Mutating a minibinder against a Pseudomonas barstar domain protein

Target sequence: MLPFKFVDIPPSYDAAEVFYVQIDPSIGIAEELIRALYYLLWLPGCFGFNWDALYDCLRDLSWIPCRKIVLVHVTLPELPREDLQVYLEILRDAVFDWVGDEGHEIEVVFREIDRLTVEDLLEK

Starting binder sequence: QEEERRRAALRARYMLQALENLANALRQQMRKSEAAARSGSDDSRRAAERRRAQLARLVSNFLDRFDDRPDLREELFRLLRQ

This is the structural model for those sequences.
Amino acid sequence: MLPFKFVDIPPSYDAAEVFYVQIDPSIGIAEELIRALYYLLWLPGCFGFNWDALYDCLRDLSWIPCRKIVLVHVTLPELPREDLQVYLEILRDAVFDWVGDEGHEIEVVFREIDRLTVEDLLEK
Amino acid sequence: QEEERRRAALRARYMLQALENLANALRQQMRKSEAAARSGSDDSRRAAERRRAQLARLVSNFLDRFDDRPDLREELFRLLRQ
């Protein structure tokens, strides 16, 4: 039911066809994750550095010149549970918001070994 | 002190990744503009020019984010000359 891909090996993507973002495994606090995404997704200069602002940006993406955007999590970020849950909810909702839209497509990737943890955080 | 070095290394990694993506996007736009020029269509050329101008504004705004990292700004200019 979750709109995520779970893989055994991190995929490689053609930079000519997708906007590829890899989430660094050493990120351990929400502030740093949001700052990393600010740079990685080229978020607007007026970005507010909070979860709601991140979600609004993920629903826009008009500044990204690629249709397909891929977020790869080398490992699941070791955030406090509440922050990780909010992050995953935002990603899930953003992926669903783009379904059927010709403007963009978001693909969110985790390791297969992280599947049960992700499902547990979002199915409660 | 060691934690500060770790955080600085982390930030350098995701900033460099962002710059590499920007350079790739610019190279792709240059290829599309060249293809549009070969097509001979004025509409295709104008569309490619609008996309190039949009991307140039993105580059300008992006460089302001690295005002405190002249090494990363220099790396972007190096990538753009390829």
């Amino acid at each position: 039911m979750l709109p995520f891909k779970f893989v055994d090996i991190p995929p490689s993507y053609d930079a000519a066809e997708v906007f590829y973002v890899q989430i660094d495994p050493s990120i351990g606090i929400a502030e740093e994750l949001i700052r990393a995404l600010y740079y990685l997704l080229w978020l607007p200069g007026c970005f507010g550095f909070n979860w709601d602002a991140l979600y609004d940006c993920l629903r826009d993406l008009s500044w990204i010149p690629c249709r397909k955007i891929v977020l790869v999590h080398v490992t699941l970020p070791e955030l406090p549970r509440e922050d990780l849950q909010v992050y995953l909810e935002i990603l899930r909702d953003a992926v669903f918001d783009w379904v059927g839209d010709e403007g963009h497509e978001i693909e969110v990737v985790f390791r297969e070994i992280d599947r049960l943890t992700v499902e547990d955080l979002l199915e409660k | 002190q060691e934690e500060e070095r770790r955080r600085a290394a982390l930030r350098a990694r995701y900033m460099l990744q962002a710059l590499e993506n920007l350079a790739n996007a610019l190279r792709q736009q240059m290829r599309k503009s060249e293809a549009a020029a070969r097509s001979g269509s004025d509409d295709s050329r104008r569309a490619a020019e609008r996309r190039r101008a949009q991307l140039a504004r993105l580059v300008s705004n992006f460089l302001d984010r690295f005002d405190d990292r002249p090494d990363l700004r220099e790396e972007l200019f190096r990538l753009l000359r390829q």

The target is a barstar (barnase inhibitor) domain-containing protein from Pseudomonas. Its site includes helical residues E32, R35, A36, Y38, Y39 and L40, a strand running from F19 to Q22, and neighboring loops, one bearing W42. The 82-residue binder meets it with two helices. All structures and binding effects here come from computation rather than experiment. Each step mutates the template, meaning the best binder so far.

1. L58->N replaces a helix 2 leucine that rests against target W42. Is it true that variant and template are predicted to bind about equally? It is, and the template stays. The asparagine still touches W42 and adds a hydrogen bond to the backbone of target W63, against which binder Q54 now settles. These additions may offset the loss of hydrophobic surface.

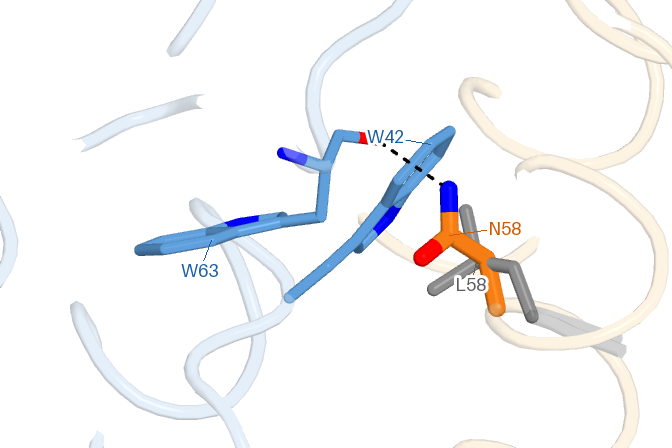
L58->N beside target W42 and W63, with the old side chain gray, the new one orange and target residues blue. The close-ups each come from a single predicted structure, whose polar contacts are dashed; only those that persist from model to model count as bonds in the text.

2. L22->R changes a helix 1 leucine that also lies against target W42. Should the variant be considered a downgrade? Yes, a large predicted downgrade. No reliable bound arrangement emerges, so there are no new contacts to read. A likely cause is the cost of burying a charge where a hydrophobic side chain covers the tryptophan.

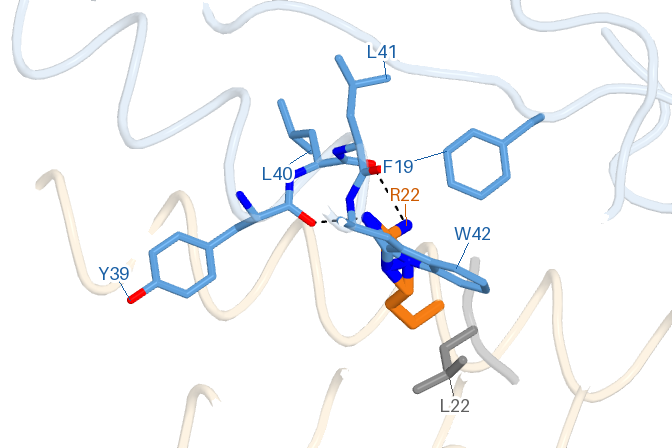
L22->R with target F19, Y39, L40 and W42.

3. Q17->V and R65->Y come together. Q17, in helix 1, touches target Q22 and L40 and hydrogen-bonds to the Q22 backbone. R65, in helix 2, lies against target Y38 and Y39 and bonds to the Y38 and L43 backbones. Does the variant gain or lose affinity? It loses predicted affinity. Valine keeps only the L40 contact, tyrosine drops the Y38 bond, and binder N21 loses its bond to target Y20. The missing hydrogen bonds may be responsible, but neither mutation can be singled out.

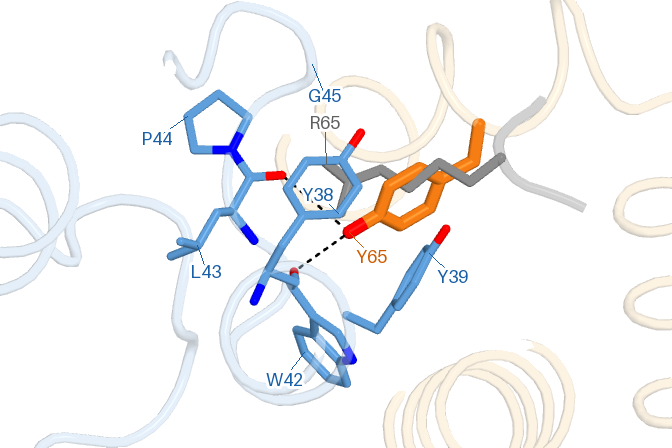
R65->Y with target Y38, Y39, W42 and L43.

4. Y14->G and N21->G both fall in helix 1. Y14 hydrogen-bonds to target E32 and spreads over E32, R35, A36, Y39 and L40, while N21 touches target F19 and bonds to the Y20 backbone. The variant binds about as well as the template: true or false? False; it is predicted to bind far worse, and cannot be placed with confidence. The glycines remove both side chains and probably loosen the helix too.

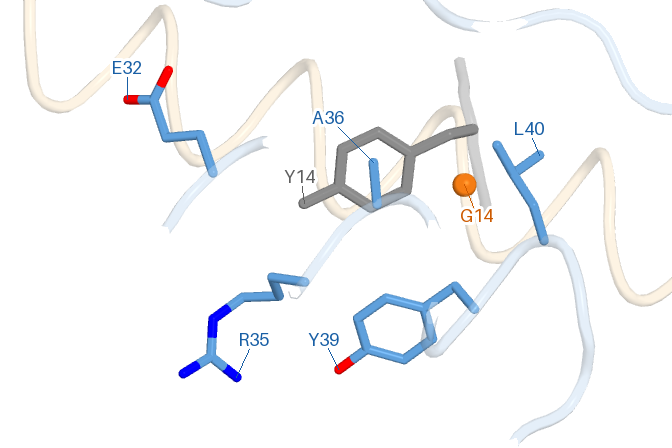
Y14->G with target E32, R35, A36, Y39 and L40.

5. A18->G removes a helix 1 methyl group touching target Y39, and L58->F enlarges the leucine on target W42. Is this a downgrade? Yes, by prediction it is. G18 makes a backbone hydrogen bond to W42, while F58 leaves W42 for target W63 and P65. Binder L10, R13 and Q17 each lose a contact as others form farther along the helix, suggesting a shifted fit that either mutation could cause.

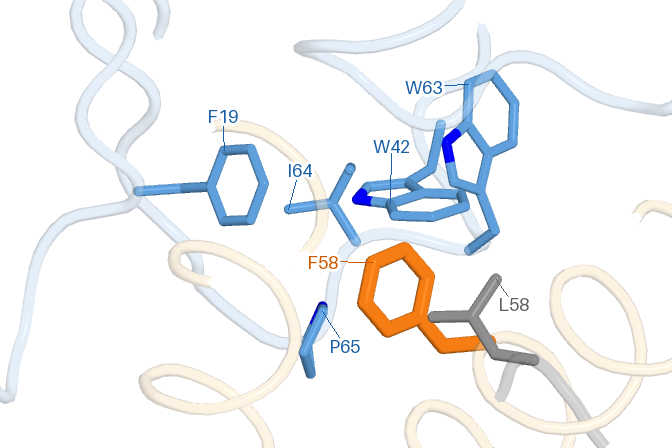
L58->F with target F19, W42, W63 and P65.

6. N24->D puts a negative charge at a helix 1 position with no lasting target contact. Is affinity gained or lost? Neither; computed affinity is about unchanged, and the template stays. The aspartate finds no steady partner either, which probably explains the indifference.

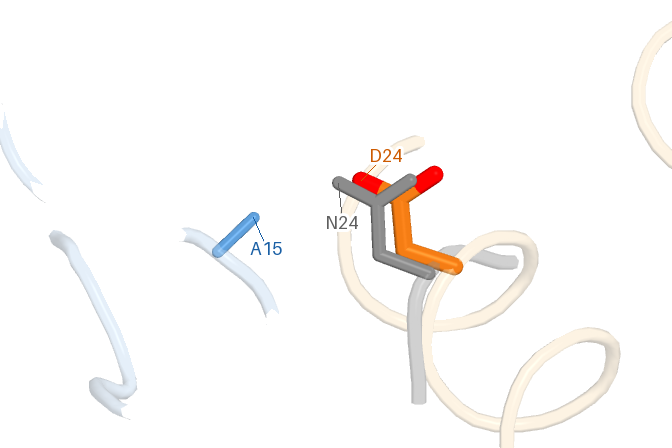
N24->D near target A15.

7. A18->L and N21->W enlarge two helix 1 residues, the first touching target Y39 and the second target F19 and Y20. Is it true that variant and template bind about equally? No, the variant is expected to bind far worse. It has no dependable modelled position on the target. One or both side chains may be too bulky for a helix lying so close to the surface.

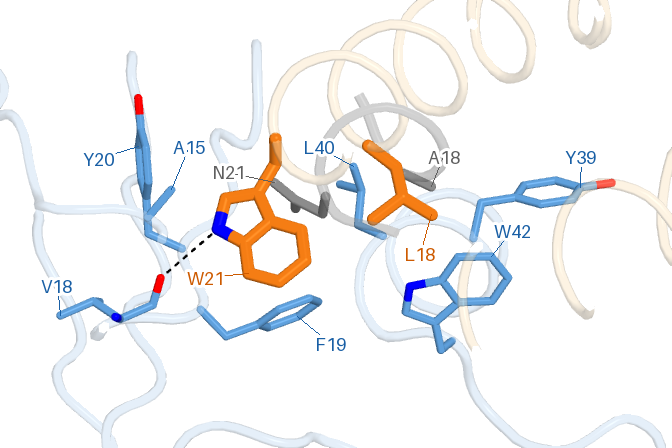
N21->W and A18->L with target F19, Y20, Y39, L40 and W42.

8. R11->E reverses a charge in helix 1, where the arginine forms a salt bridge with target E32 but sits near the positive target R35. Does the variant count as a downgrade? No, it is a large predicted upgrade and becomes the template. E11 only grazes R35, while binder A18 gains contact with target W42, and binder Q54 with target I64 and P65. Relief of the repulsion plausibly lets the binder seat better, outweighing the lost salt bridge.

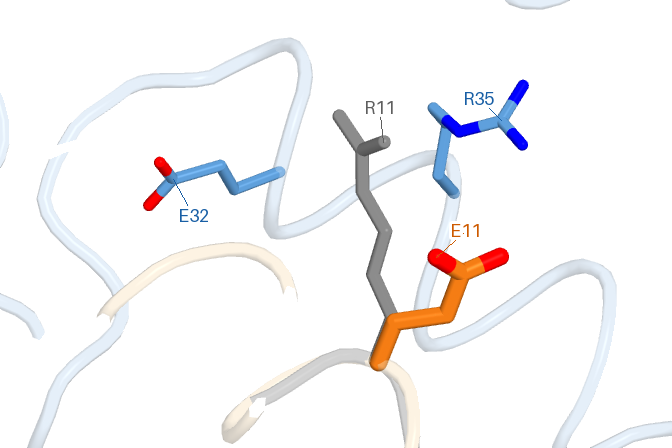
R11->E with target E32 and R35.

9. Q54->W replaces a helix 2 glutamine that hydrogen-bonds to the target backbone at S62 and I64 and leans on W63 and P65. Does affinity rise or fall? Predicted affinity falls sharply. The tryptophan keeps only the P65 contact. This loop's backbone seems to suit a slim amide, which can both donate and accept hydrogen bonds, better than a broad ring.

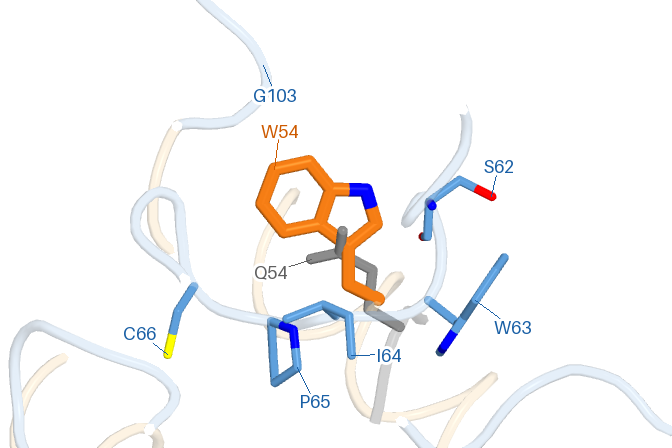
Q54->W with target S62, W63, I64 and P65.

10. N21->T changes the residue on target F19 and the Y20 backbone. R65->K changes one that now touches target Y38, Y39 and W42 and hydrogen-bonds to Y38 and L43. Binding stays about equal: true or false? False; the variant is predicted to bind better, and both mutations enter the template. Threonine still meets F19, and lysine keeps the aromatic contacts and the L43 backbone bond. The Y20 and Y38 bonds disappear, so the contacts do not explain the gain, and neither mutation earns separate credit.

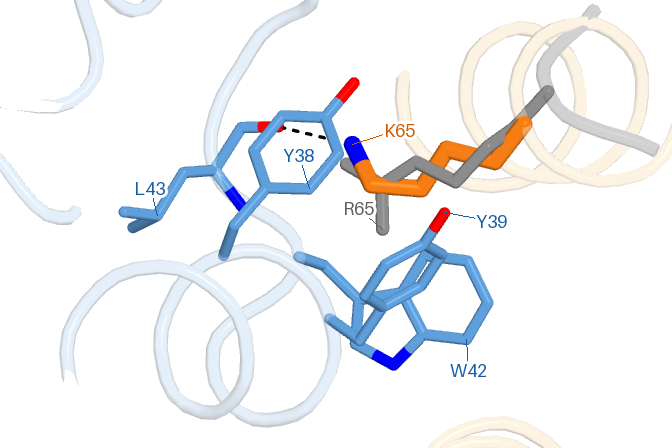
R65->K with target Y38, Y39, W42 and L43.

11. R5->P alters a residue near the start of helix 1 that has no steady target partner. Should we call it a downgrade? No, the prediction is essentially a lateral move, and the template stays. Proline also remains clear of the target, while binder R51 gains a bond to the target P65 backbone. Proline usually disrupts helices, but may cost little so near the end.

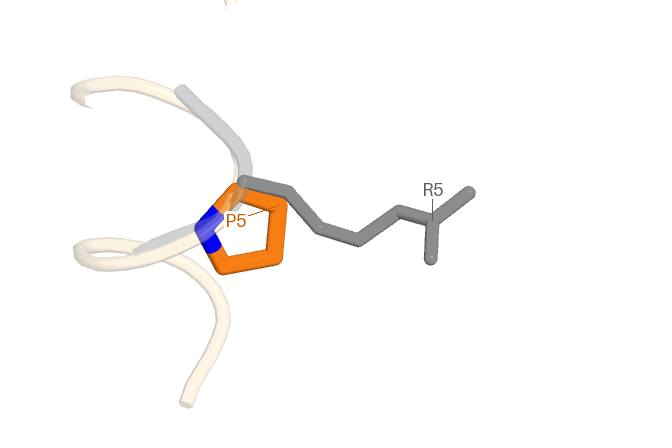
R5->P, with no target residue close enough to draw.

12. Q29->M, at a helix 1 position without stable target contact, accompanies Q54->W, at the glutamine holding the target's S62 to P65 loop. Does the pair gain or lose affinity? It loses modelled affinity. M29 reaches target P65, and W54 retains the loop contacts except the bond to the I64 backbone. That bond also vanishes in step 9, making it a plausible cause, though the methionine's share is unknown.

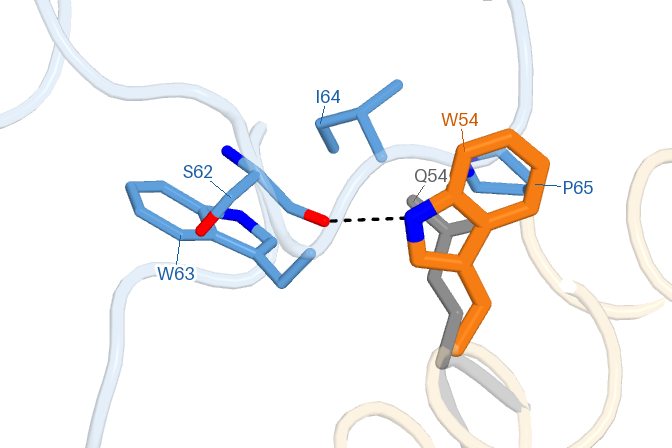
Q54->W beside target S62, W63, I64 and P65.

13. A36->L enlarges a binder alanine in helix 1 that makes no consistent target contact. Is it true that binding remains about the same? No, predicted binding is worse. Leucine finds no partner either, yet binder Y14, Q54 and R57 lose contacts with target R35, W63 and S62, respectively. The effect appears indirect, and the contacts do not reveal how it arises.

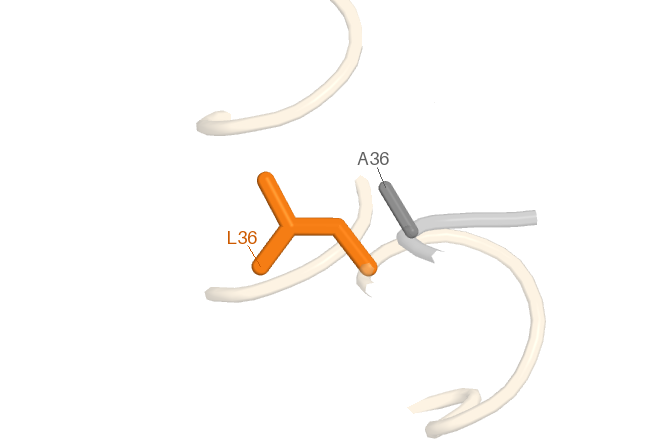
Binder A36->L, with no target residue near enough to show.

14. Y14->A trims the helix 1 ring that lies across target R35, A36, Y39 and L40. Is the variant a downgrade? Yes, a severe one in the prediction. Alanine still touches all but R35. Binder E11 loses the salt bridge it makes with R35 in this template, and binder A18 loses its packing against target W42. Since alanine favors helices, missing bulk is the likelier cause, which also fits the glycine in step 4.

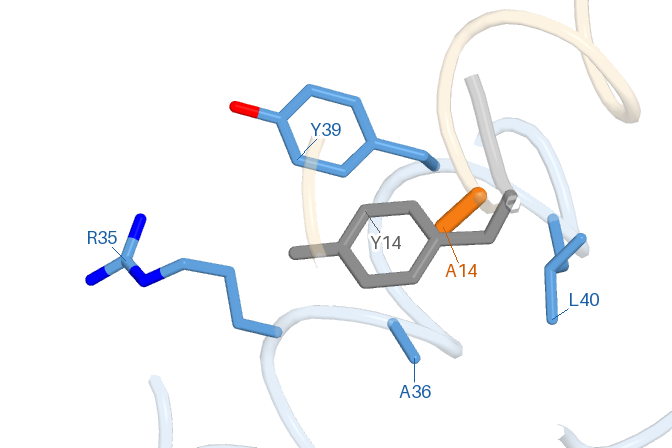
Y14->A with target R35, A36, Y39 and L40.

15. Y14->A, removing the same ring, is now paired with Q28->V, at a helix 1 residue touching target A16. Is affinity gained or lost? Computed affinity is lost relative to the template. Valine keeps the A16 contact, while binder A14 again misses target R35 and the E11 salt bridge again breaks. The drop is smaller than with Y14->A alone, so valine may compensate in part, although the contacts do not show why.

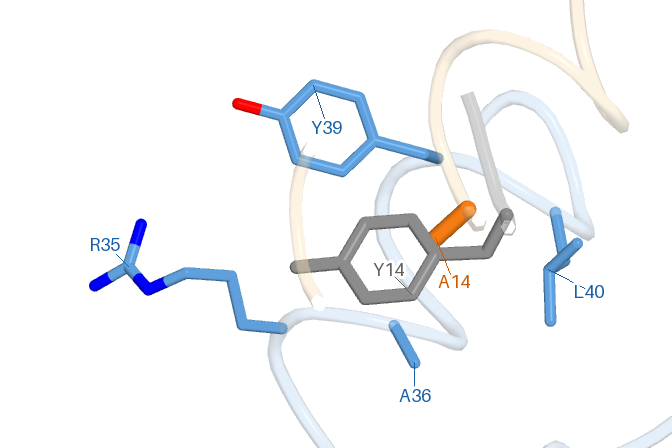
Y14->A beside target R35, A36, Y39 and L40.

16. A25->T changes a helix 1 alanine that just brushes target P65, and Q54->W replaces the glutamine bonded to target S62 and I64. The variant roughly matches the template: true or false? False; its modelled binding is far worse. T25 presses against target W42 and P65, and W54 lies along W63, I64 and P65 without either backbone bond. Binder A18 also loses hold of W42. Added packing apparently cannot replace what is lost, though both mutations may contribute.

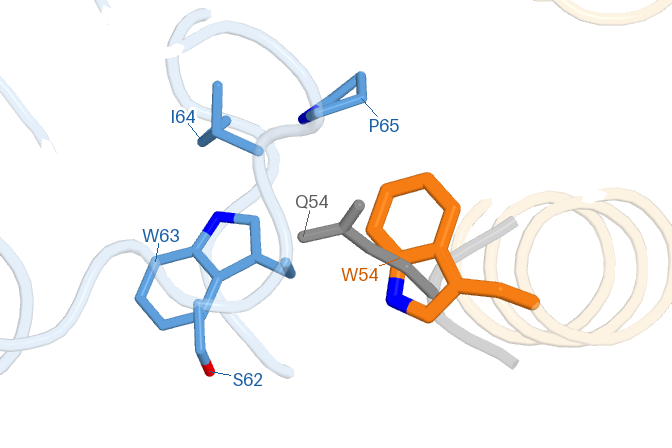
Q54->W with target loop residues S62, W63, I64 and P65.

17. M15->V shortens a helix 1 residue lying on target Y39, while A25->T again changes the alanine at the edge of target P65. Should this be considered a downgrade? Yes, a predicted downgrade. Valine retains Y39 and threonine meets target W42 and P65, but binder A18 and F66 each lose an interaction with W42, and binder N61 loses its bond to target L43. Both T25 variants disturb contacts with W42, hinting at crowding, although neither tests threonine alone.

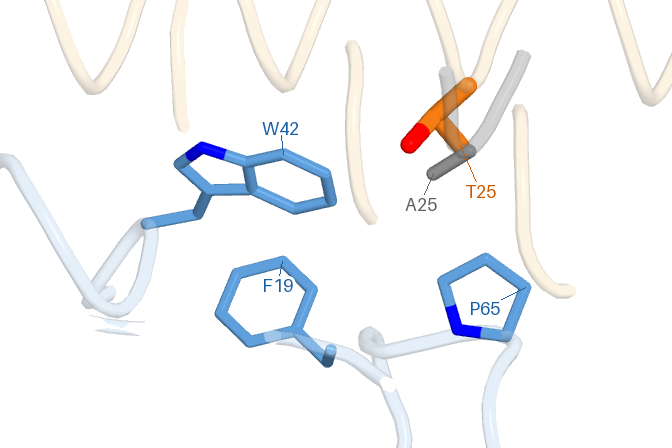
A25->T with target F19, W42 and P65.

18. L19->R puts a positive charge in place of a helix 1 leucine that only skims target W42. Does affinity rise or fall? It is predicted to fall steeply. Arginine likewise hardly reaches W42, but binder E11 and Y14 lose their salt bridge and packing with target R35, and binder A18 loses its backbone bond to W42. The leucine may support the binder's own fold or seating in a way its slight target contact does not show.

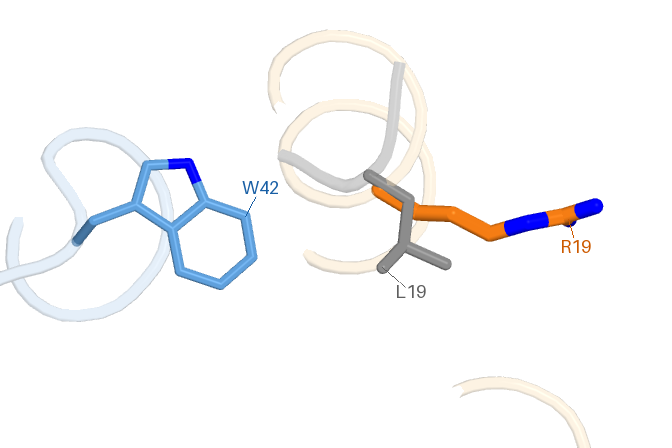
L19->R near target W42.

The best design overall is the template from step 10. It carries R11->E, N21->T and R65->K, has a confidently modelled interface, and is predicted to bind far better than the starting binder.

Final binder sequence: QEEERRRAALEARYMLQALETLANALRQQMRKSEAAARSGSDDSRRAAERRRAQLARLVSNFLDKFDDRPDLREELFRLLRQ

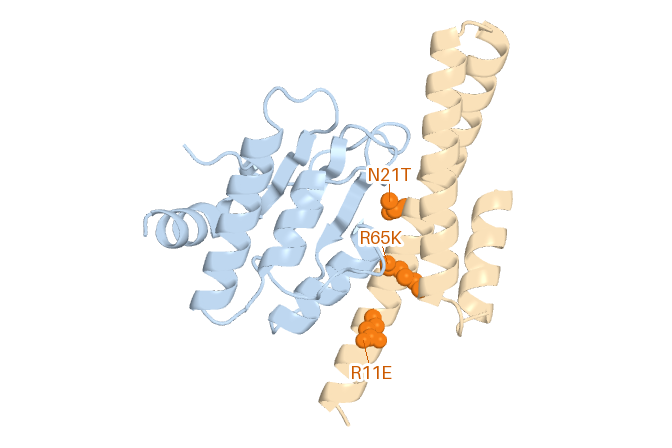
The whole final complex, with the target pale blue, the binder pale orange and side chains that differ from the start as orange spheres.

The predictions favor a binder that covers target Y39 and W42 with hydrophobic side chains, here M15, A18, L22, L58, F62 and F66, and lays a large ring, Y14, across the target helix. Around that center they favor matched charges, above all an acid at binder position 11 facing target R35, while binder R6 and R7 pair with target E32, and binder R13 with target D24. Glutamine appears to suit binder positions 17 and 54, where it bonds to the target backbone, and threonine at 21 with lysine at 65 is favored as a pair.

On the binder, the predictions disfavor arginine at 19 or 22, a small residue at 14, tryptophan at 54 and leucine at 36. Added bulk at 18, 21 and 25 also looks risky, though that evidence comes only from paired mutations. Proline at 5, aspartate at 24 and asparagine at 58 are tolerated without a predicted gain.